User: The target is a gene transfer agent family protein from Xanthobacter: MAAFDARVVLPFGDGDQTFRLALAQLLELQEKTNAGPMDLFMRLRGTSWRVEDIHETLRLGLIGGGMSAPDALRLVQRYAYPARPLLECVPIAAMVVGATLSPPEGESVGRQPGKEEAEAETGVSPPPPSTEPAPSSGSAPMSSEA

The starting antibody Fv, with heavy (HC) and light (LC) chains each numbered sequentially, is: VH: EVQLVESGGGLIQPGGSLRLSCAASGFTISKYGMSWVRQAPGKGLEWVSVIDPKDETHYADSVKGRFTISRDNSKNTLYLQMSSLRAEDTAVYYCARLFLQSLGYWGQGTMVTVSS VL: DIQMTQSPFTLSASVGDRVTITCRASQSNFVPVNWYQQKPGKAPKLLIYADKYLASGVPSRFSGSESGTDFTLTISSLQPEDFATYYCQQEHGGIMTFGQGTKVEIK

Predicted structure:
């Protein structure tokens, strides 16, 4: 099992970037957004987010992921609002904050060992189909509401 | 246009070794997370392995210790080195590029058959 | 260690039906779910990412939602091209997990 470190790898700019809100970045983010991590997560998943919720999450996440502070700022300025629509970055920011809330993989929080509770209501494994090319990614999200 | 083309599949005996290749075009492979996924005949999708831009790797328990994911950035190519092959490794193997912790782009797959 | 359990395994439906497929994670982890469509003879394709966002070219009749450990894919009015197998998937701690799949068949 991997140790918890709140690290995620997500597309931003010209490739996948490492994001991580270490405690220092998380505390600064809390100050800059005037929200605790759970409240910020709920803003980003919903419709009440502010521009700084997005930009500071991305910037501080990049810094905690190992990018220099000047480079993180330049990347956000180049690839987030106003250069790109706000909604392109919302799911990225939500995932960066969400990584601070997730238990480590393999930690048992209410989990039963391997047993399938839905066996009485779910079928067996489906027959396999074959291959088809994946669709283009990076399209604008359809909605910020669930 | 993003394209992924797998090759190197074939028939192999149990205990054998095989290396799959995935040639990428339309993007720089070192800048994105890449994954292998397999699908046994008549079965669902099973994740096999992932490598990220910092060369961190993860493996499904079913292949850990037997399979190695790697890439050659100068050839823009992803690899899956498979050893100690078993009948249950028989599957179509897909190469995929990550997008937001999903598999956004898929190759056509290459068939690996492990039988005596 | 995360298990993704889909229900139903097989679903028979007619064109125009509302179809609901459920995916349950074995633990609550604040991690989004992605959905894939796979037609016979084809590779899977990404349908929905991050619970609810449609991949490029995916019609608006598809939608996704989540509640705790339950994630739902809905097709509001089934079309002939929607007869396929659907998979949910989650990535957590570098480990990816697929559900067993749901085959949507013509009734």
């Amino acid at each position: 099992m991997a140790a918890f470190d709140a690290r995620v790898v997500l597309p931003f700019g010209d490739g996948d970037q490492t994001f991580r809100l270490a405690l220092a970045q998380l505390l600064e983010l809390q100050e800059k957004t005037n929200a605790g991590p759970m409240d910020l997560f709920m803003r980003l998943r919903g419709t009440s987010w502010r521009v700084e919720d997005i930009h500071e999450t991305l910037r501080l996440g990049l810094i905690g992921g190992g990018m220099s502070a000047p480079d993180a700022l330049r990347l956000v300025q180049r690839y987030a609002y106003p250069a790109r629509p706000l909604l392109e970055c919302v799911p990225i920011a939500a995932m960066v904050v969400g990584a601070t809330l997730s238990p480590p993989e393999g930690e048992s929080v209410g989990r039963q060992p391997g047993k399938e509770e839905a066996e009485a209501e779910t079928g067996v494994s489906p027959p396999p189909p074959s291959t088809e090319p994946a669709p283009s990614s990076g399209s604008a999200p359809m909605s910020s509401e669930a | 246009e993003v394209q992924l083309v797998e090759s190197g599949g074939g028939l192999i005996q149990p205990g054998g070794s095989l290396r799959l290749s995935c040639a990428a075009s339309g993007f720089t492979i070192s800048k994105y997370g890449m994954s292998w996924v397999r699908q046994a005949p008549g079965k669902g999708l099973e994740w096999v392995s992932v490598i990220d831009p910092k060369d961190e790797t993860h493996y499904a328990d079913s292949v850990k210790g037997r399979f190695t994911i790697s890439r050659d950035n100068s050839k823009n190519t992803l690899y899956l080195q498979m050893s100690s092959l078993r009948a249950e490794d028989t599957a179509v193997y897909y190469c995929a590029r990550l997008f937001l912790q999903s598999l956004g782009y898929w190759g056509q797959g290459t068939m690996v058959t492990v039988s005596s | 260690d995360i298990q993704m359990t889909q229900s139903p395994f097989t679903l028979s439906a007619s064109v125009g039906d509302r179809v609901t497929i459920t995916c349950r994670a074995s633990q609550s982890n604040f991690v989004p779910v992605n959905w894939y469509q796979q037609k016979p003879g084809k590779a899977p394709k990404l349908l929905i990412y991050a619970d609810k966002y449609l991949a490029s070219g995916v019609p608006s009749r598809f939608s996704g939602s989540e509640s705790g450990t339950d994630f739902t894919l809905t097709i509001s009015s089934l079309q002939p091209e929607d007869f396929a197998t659907y998979y949910c998937q989650q990535e957590h701690g570098g480990i990816m997990t697929f559900g067993q799949g749901t085959k949507v068949e013509i009734k």

Reply: All structures and binding changes discussed here are computational predictions, not measurements.

User: The first trial changes HC phenylalanine 99 to asparagine. In CDR-H3, Phe99 rests against target Pro11. What happens?

Reply: The variant ranks far worse than the starting design, which remains the reference. No reliable binding arrangement emerges. A small polar amide is probably a poor replacement for an aromatic face against proline.

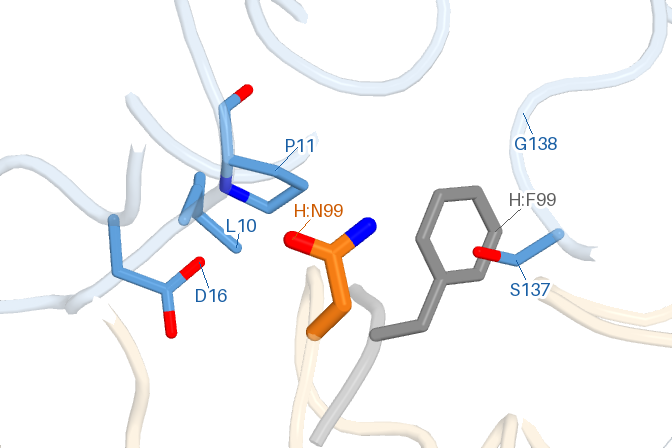
HC phenylalanine 99 to asparagine, overlaid on the earlier pose near target Leu10, Pro11 and Asp16, with the old side chain gray, the new one orange and target residues blue. Throughout, dashed lines are the polar contacts of just the one model drawn; a bond that most other predictions lack is treated as absent in the text.

User: What about HC glycine 33 to tyrosine? This CDR-H1 glycine hydrogen bonds through its backbone to target Asp16.

Reply: That is expected to reduce affinity sharply, and the model cannot place the antibody with confidence. With the backbone so close to the target, there may be no room for a ring.

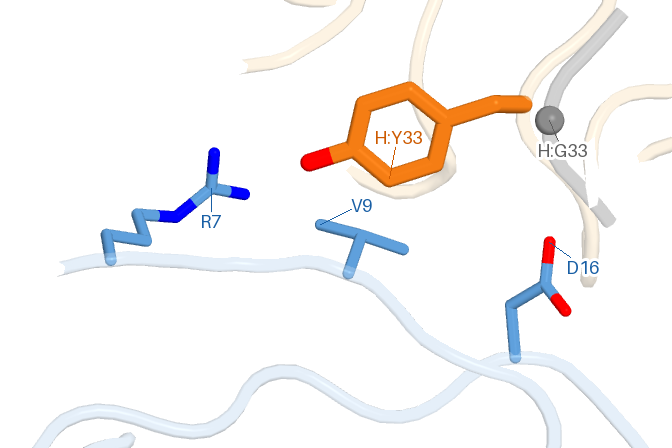
HC glycine 33 to tyrosine, overlaid on the earlier pose near target Arg7, Val9 and Asp16.

User: In CDR-H2, HC Pro53 lies against target Asp16. How does proline 53 to glutamine fare?

Reply: It ranks better and becomes the reference. The pose shifts, and Gln53 keeps the packing while adding hydrogen bonds to the backbone of target Asp16 and to Thr18. Its flexible amide likely satisfies polar groups on this strand that proline's ring cannot.

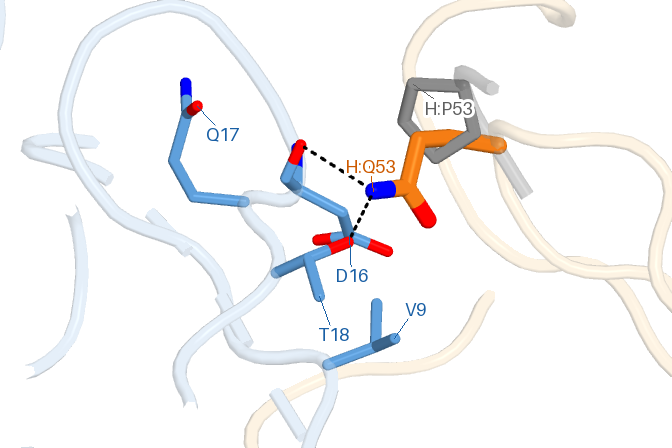
HC proline 53 to glutamine, with target Val9, Asp16, Gln17 and Thr18.

User: And HC lysine 31 to phenylalanine? This CDR-H1 lysine forms a salt bridge with target Asp14 and a backbone-to-backbone hydrogen bond with Asp16.

Reply: The substitution ranks far below the reference. The backbone bond survives a shift in pose, but the salt bridge goes, as does the contact between HC Tyr32 and target Asp16. This acidic patch appears to prefer a positive charge to a hydrophobic ring.

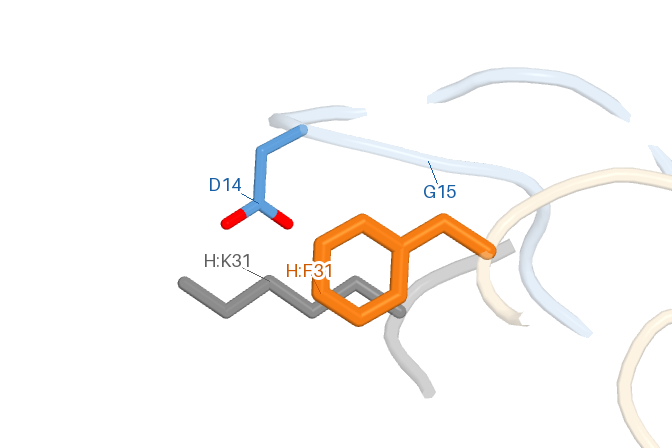
HC lysine 31 to phenylalanine, with target Asp14 and Gly15.

User: LC Pro32, in CDR-L1, touches target Met95. What does proline 32 to threonine do?

Reply: A large drop in affinity is predicted, with no dependable pose. Proline may both hold the loop in shape and offer methionine a nonpolar surface, jobs that threonine would do less well.

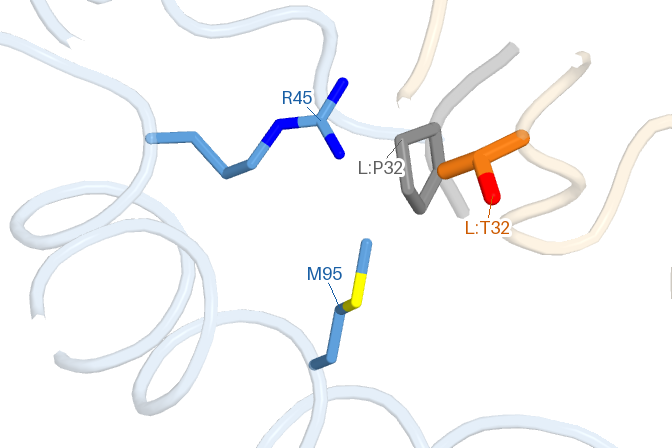
LC proline 32 to threonine, with target Arg45 and Met95.

User: Next is HC aspartate 52 to glycine, in CDR-H2, where Asp52 makes a salt bridge with target Arg7.

Reply: It ranks much worse. Gly52 has no lasting target contact, and in the shifted pose HC Gln53 loses target Thr18 while HC Phe99 leaves Pro11. Beyond pairing charges, the aspartate may help position the loop, which glycine would loosen.

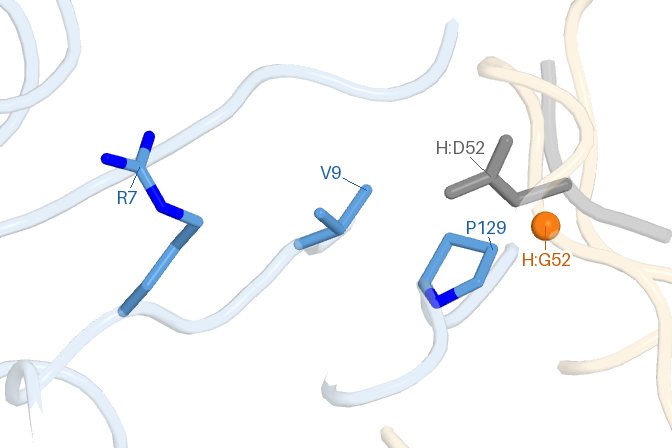
HC aspartate 52 to glycine, with target Arg7 and Val9.

User: LC Gly93, in CDR-L3, has no consistent contact with the target. What about glycine 93 to arginine?

Reply: This is expected to enhance affinity, and it joins HC Gln53 in the reference. With a shift in pose, Arg93 lies against target Phe4 and Glu105 and hydrogen bonds to the backbone of Ala99 and Ser102. Its long side chain probably reaches carbonyl oxygens at the end of a helix, good partners for a guanidinium group.

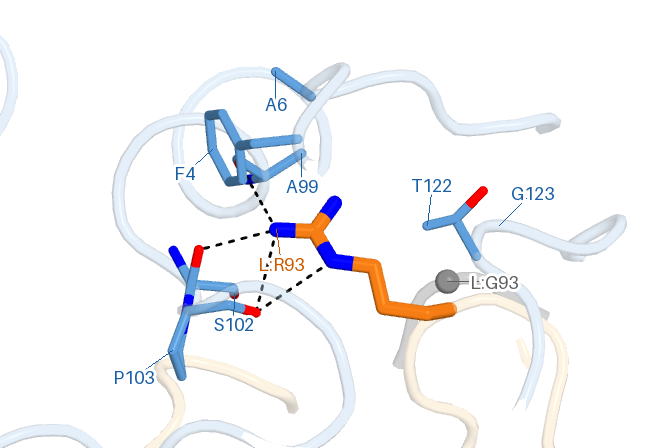
LC glycine 93 to arginine, with target Phe4, Ala99, Ser102 and Pro103.

User: How about LC asparagine 29 to isoleucine? This CDR-L1 residue initially contacts target Ser102 and Pro103, but has no regular partner in the current reference.

Reply: The ranking is essentially unchanged, so Asn29 stays. Ile29 touches target Arg45 in a different pose, with no apparent net benefit.

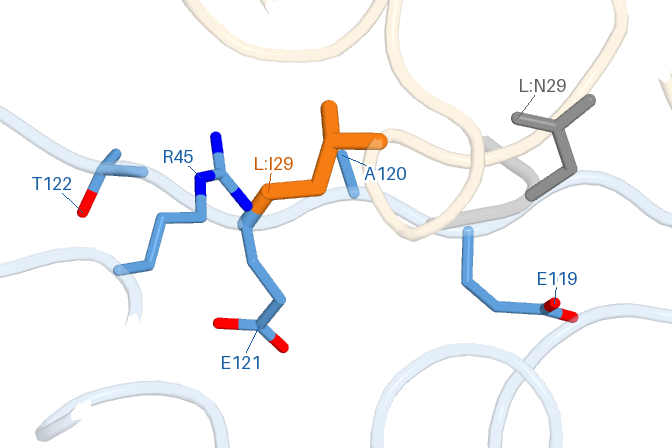
LC asparagine 29 to isoleucine near target Arg45 and Glu119, with the old binder overlaid on the new pose.

User: What if we change HC glutamine 53 to leucine? Gln53 packs against target Asp16 and hydrogen bonds to its backbone and to Thr18.

Reply: Predicted affinity falls steeply. The antibody sits differently, with Leu53 against target Val9 and Asp16 but without the hydrogen bonds. Since glutamine outranks both proline and leucine, its polar tip likely matters more than nonpolar packing.

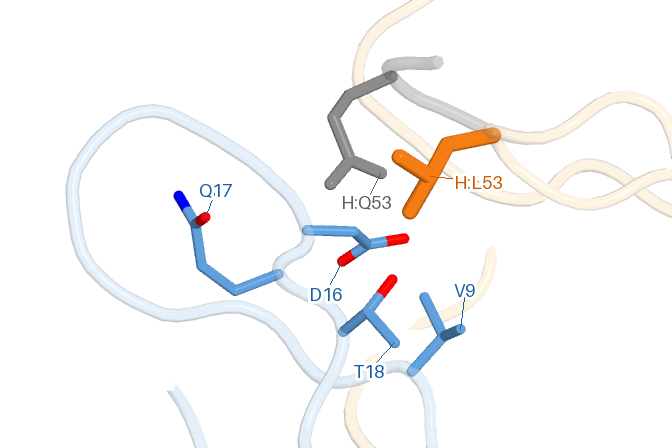
HC glutamine 53 to leucine, with target Val9, Asp16 and Thr18.

User: In CDR-H3, HC Gln101 nestles against target Leu10 and Met95. How does glutamine 101 to phenylalanine do?

Reply: Far worse than the reference, with no convincing placement on the target. Although those neighbors are hydrophobic, a rigid ring may not fit where a slender, flexible side chain does.

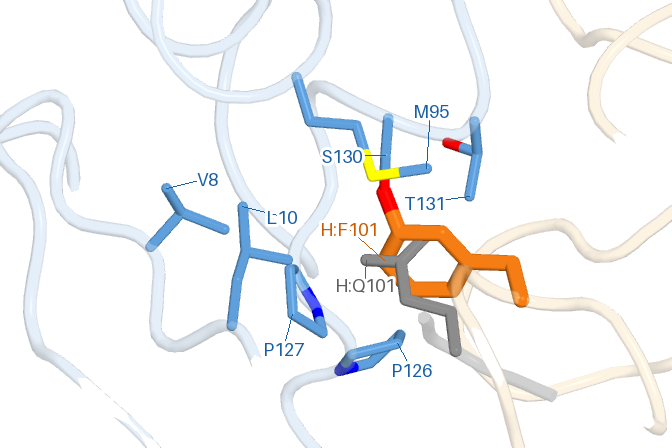
HC glutamine 101 to phenylalanine, with target Val8, Leu10 and Met95.

User: And HC isoleucine 51 to aspartate? Ile51, in CDR-H2, makes no sustained target contact.

Reply: That ranks worse. Asp51 finds no partner either, but the pose moves: HC Glu56 gains packing with target Arg7 and LC His92 with Pro103, while HC Gln53 loses its bond to Thr18. Position 51 usually faces into an antibody's core, so a charge there may disturb the loop.

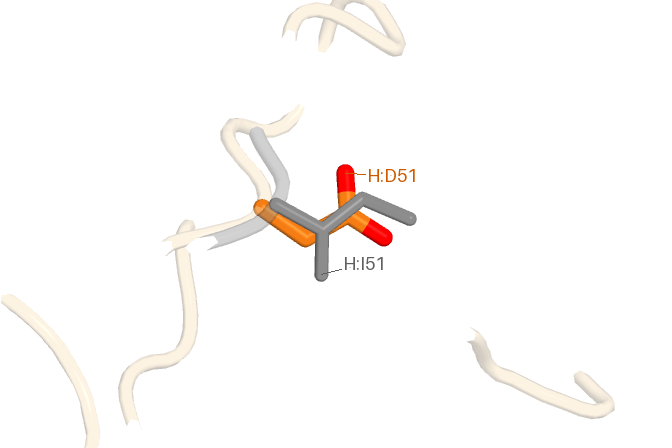
HC isoleucine 51 to aspartate, with no target residue near enough to draw.

User: HC Tyr32, in CDR-H1, now leans on target Gly15. What comes of tyrosine 32 to arginine?

Reply: It ranks about level with the reference, which keeps Tyr32. In a shifted pose, Arg32 retains the Gly15 contact and adds a salt bridge to target Asp16. The cost of stripping water from the charges may cancel the benefit of pairing them.

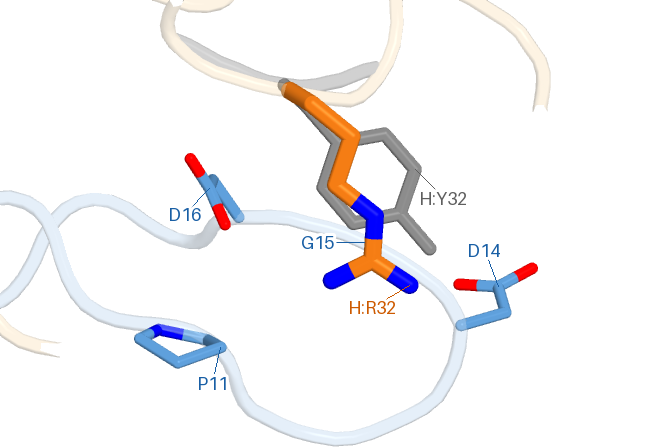
HC tyrosine 32 to arginine near target Asp14, Gly15 and Asp16, with the old binder overlaid on the new pose.

User: What about LC tyrosine 49 to tryptophan? This framework residue sits against target Ala134.

Reply: The substitution is expected to reduce affinity greatly. Trp49 contacts target Pro91 instead, the pose shifts, and LC Glu66 no longer packs against target Arg45. The larger ring may push the light chain out of position.

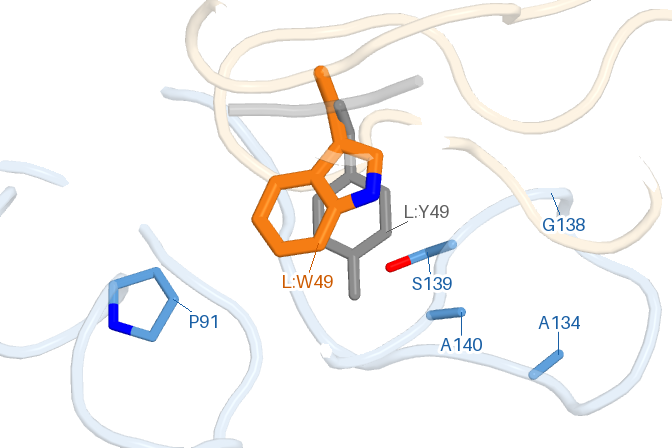
LC tyrosine 49 to tryptophan, with target Pro91 and Ala134.

User: Then HC serine 102 to leucine, in CDR-H3, where Ser102 has no persistent target contact?

Reply: It ranks far worse, and the modelled pose is uncertain. The contacts do not explain this, though a bulkier residue could distort the loop that carries HC Phe99, Leu100 and Gln101.

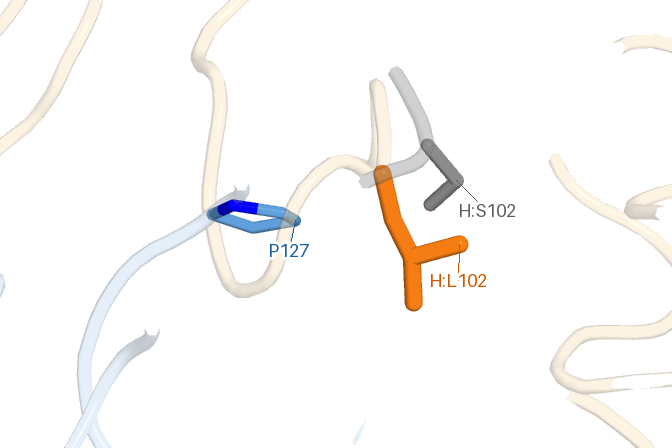
HC serine 102 to leucine, overlaid on the earlier pose near target Pro127.

User: In the current reference, HC Phe99 touches target Pro11, Ala134 and Pro135. What does phenylalanine 99 to tyrosine give?

Reply: A much lower ranking and no trustworthy pose. The added hydroxyl may crowd this nonpolar site or lack a bonding partner. Together with the asparagine result, this suggests that the site needs a well-fitting ring without polar groups.

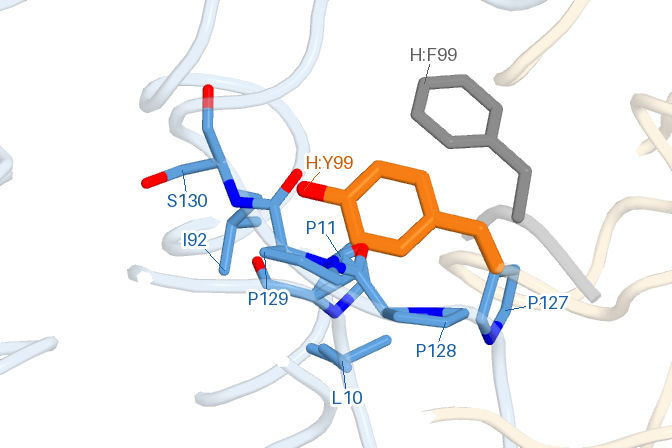
HC phenylalanine 99 to tyrosine, overlaid on the earlier pose near target Leu10, Pro11 and Ile92.

User: And LC arginine 93 to glutamate? Arg93 contacts target Phe4 and Glu105 and bonds to the backbone of Ala99 and Ser102.

Reply: Affinity is predicted to drop heavily, and no clear binding mode appears. Glutamate cannot donate hydrogen bonds to backbone carbonyls, and target Glu105 probably repels it. That fits arginine outranking glycine too.

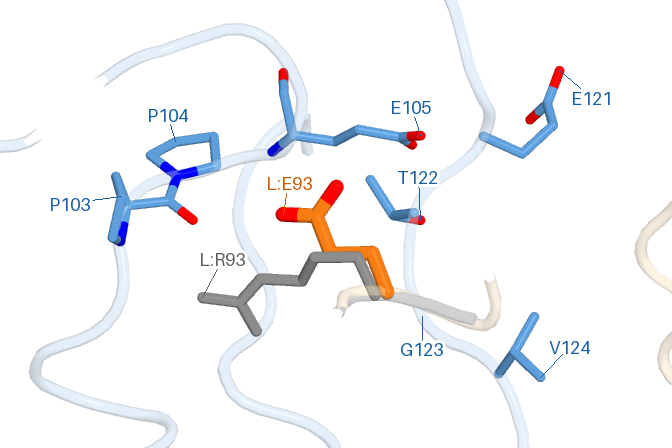
LC arginine 93 to glutamate, overlaid on the earlier pose near target Pro103, Pro104 and Glu105.

User: HC Lys54, in CDR-H2, only grazes target Thr18. How does lysine 54 to threonine compare?

Reply: It ranks far worse. Thr54 merely brushes target Arg7 and Thr18, but the pose shifts and HC Gln53 loses its bond to the target Asp16 backbone. LC Pro32 and Glu66 also lose their packing with target Met95 and Arg45, respectively. The faint contact at position 54 does not account for so much change, so the effect is probably indirect.

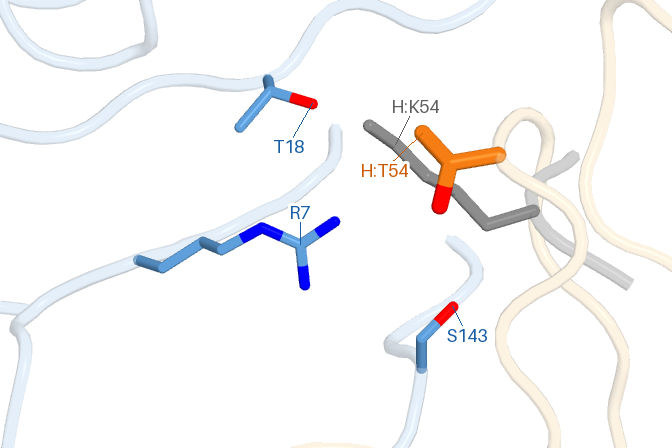
HC lysine 54 to threonine, with target Arg7 and Thr18.

User: Which design is best overall?

Reply: The one combining HC proline 53 to glutamine with LC glycine 93 to arginine. It ranks far better than the start, and its interface is predicted with moderate confidence: VH: EVQLVESGGGLIQPGGSLRLSCAASGFTISKYGMSWVRQAPGKGLEWVSVIDQKDETHYADSVKGRFTISRDNSKNTLYLQMSSLRAEDTAVYYCARLFLQSLGYWGQGTMVTVSS VL: DIQMTQSPFTLSASVGDRVTITCRASQSNFVPVNWYQQKPGKAPKLLIYADKYLASGVPSRFSGSESGTDFTLTISSLQPEDFATYYCQQEHRGIMTFGQGTKVEIK

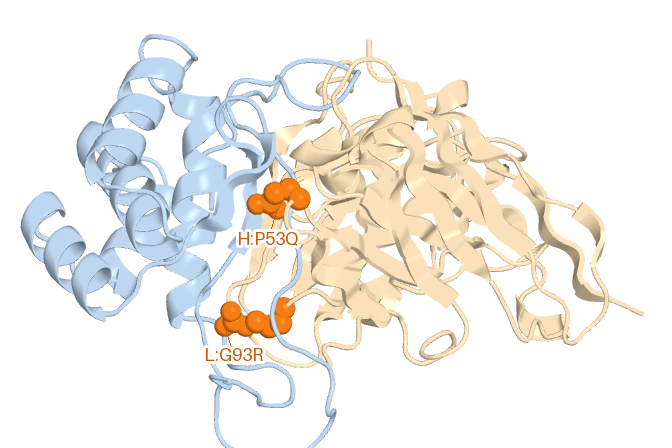
The final complex, with the target pale blue, the binder pale orange and the substituted side chains as orange spheres.

User: What does this target want from a binder?

Reply: Along target Asp14 to Thr18, the predictions favor polar partners with room for a close backbone approach: lysine at HC 31, glycine at HC 33 and glutamine at HC 53. Around target Leu10, Pro11 and Met95, they favor a snug fit from HC Phe99, a flexible HC Gln101 and LC Pro32. Near target Ala99 to Glu105, they favor a long, positive hydrogen-bond donor, LC Arg93.

In the final model, HC Leu100 also meets target Pro11 and Met95, LC Phe30 covers target Met38, Phe41 and Leu101, and LC Asp51 and Glu66 pair with target Arg45, though no trial tests these positions.

The predictions argue against added bulk at HC 33, 101 and 102 or LC 49, polar groups at HC 99, hydrophobic replacements at HC 31 and 53, and negative charge at LC 93. They also favor keeping HC Ile51, Asp52 and Lys54, which may support CDR-H2 despite little direct contact in the final pose. A new contact alone, as with LC Ile29 or HC Arg32, need not improve predicted affinity.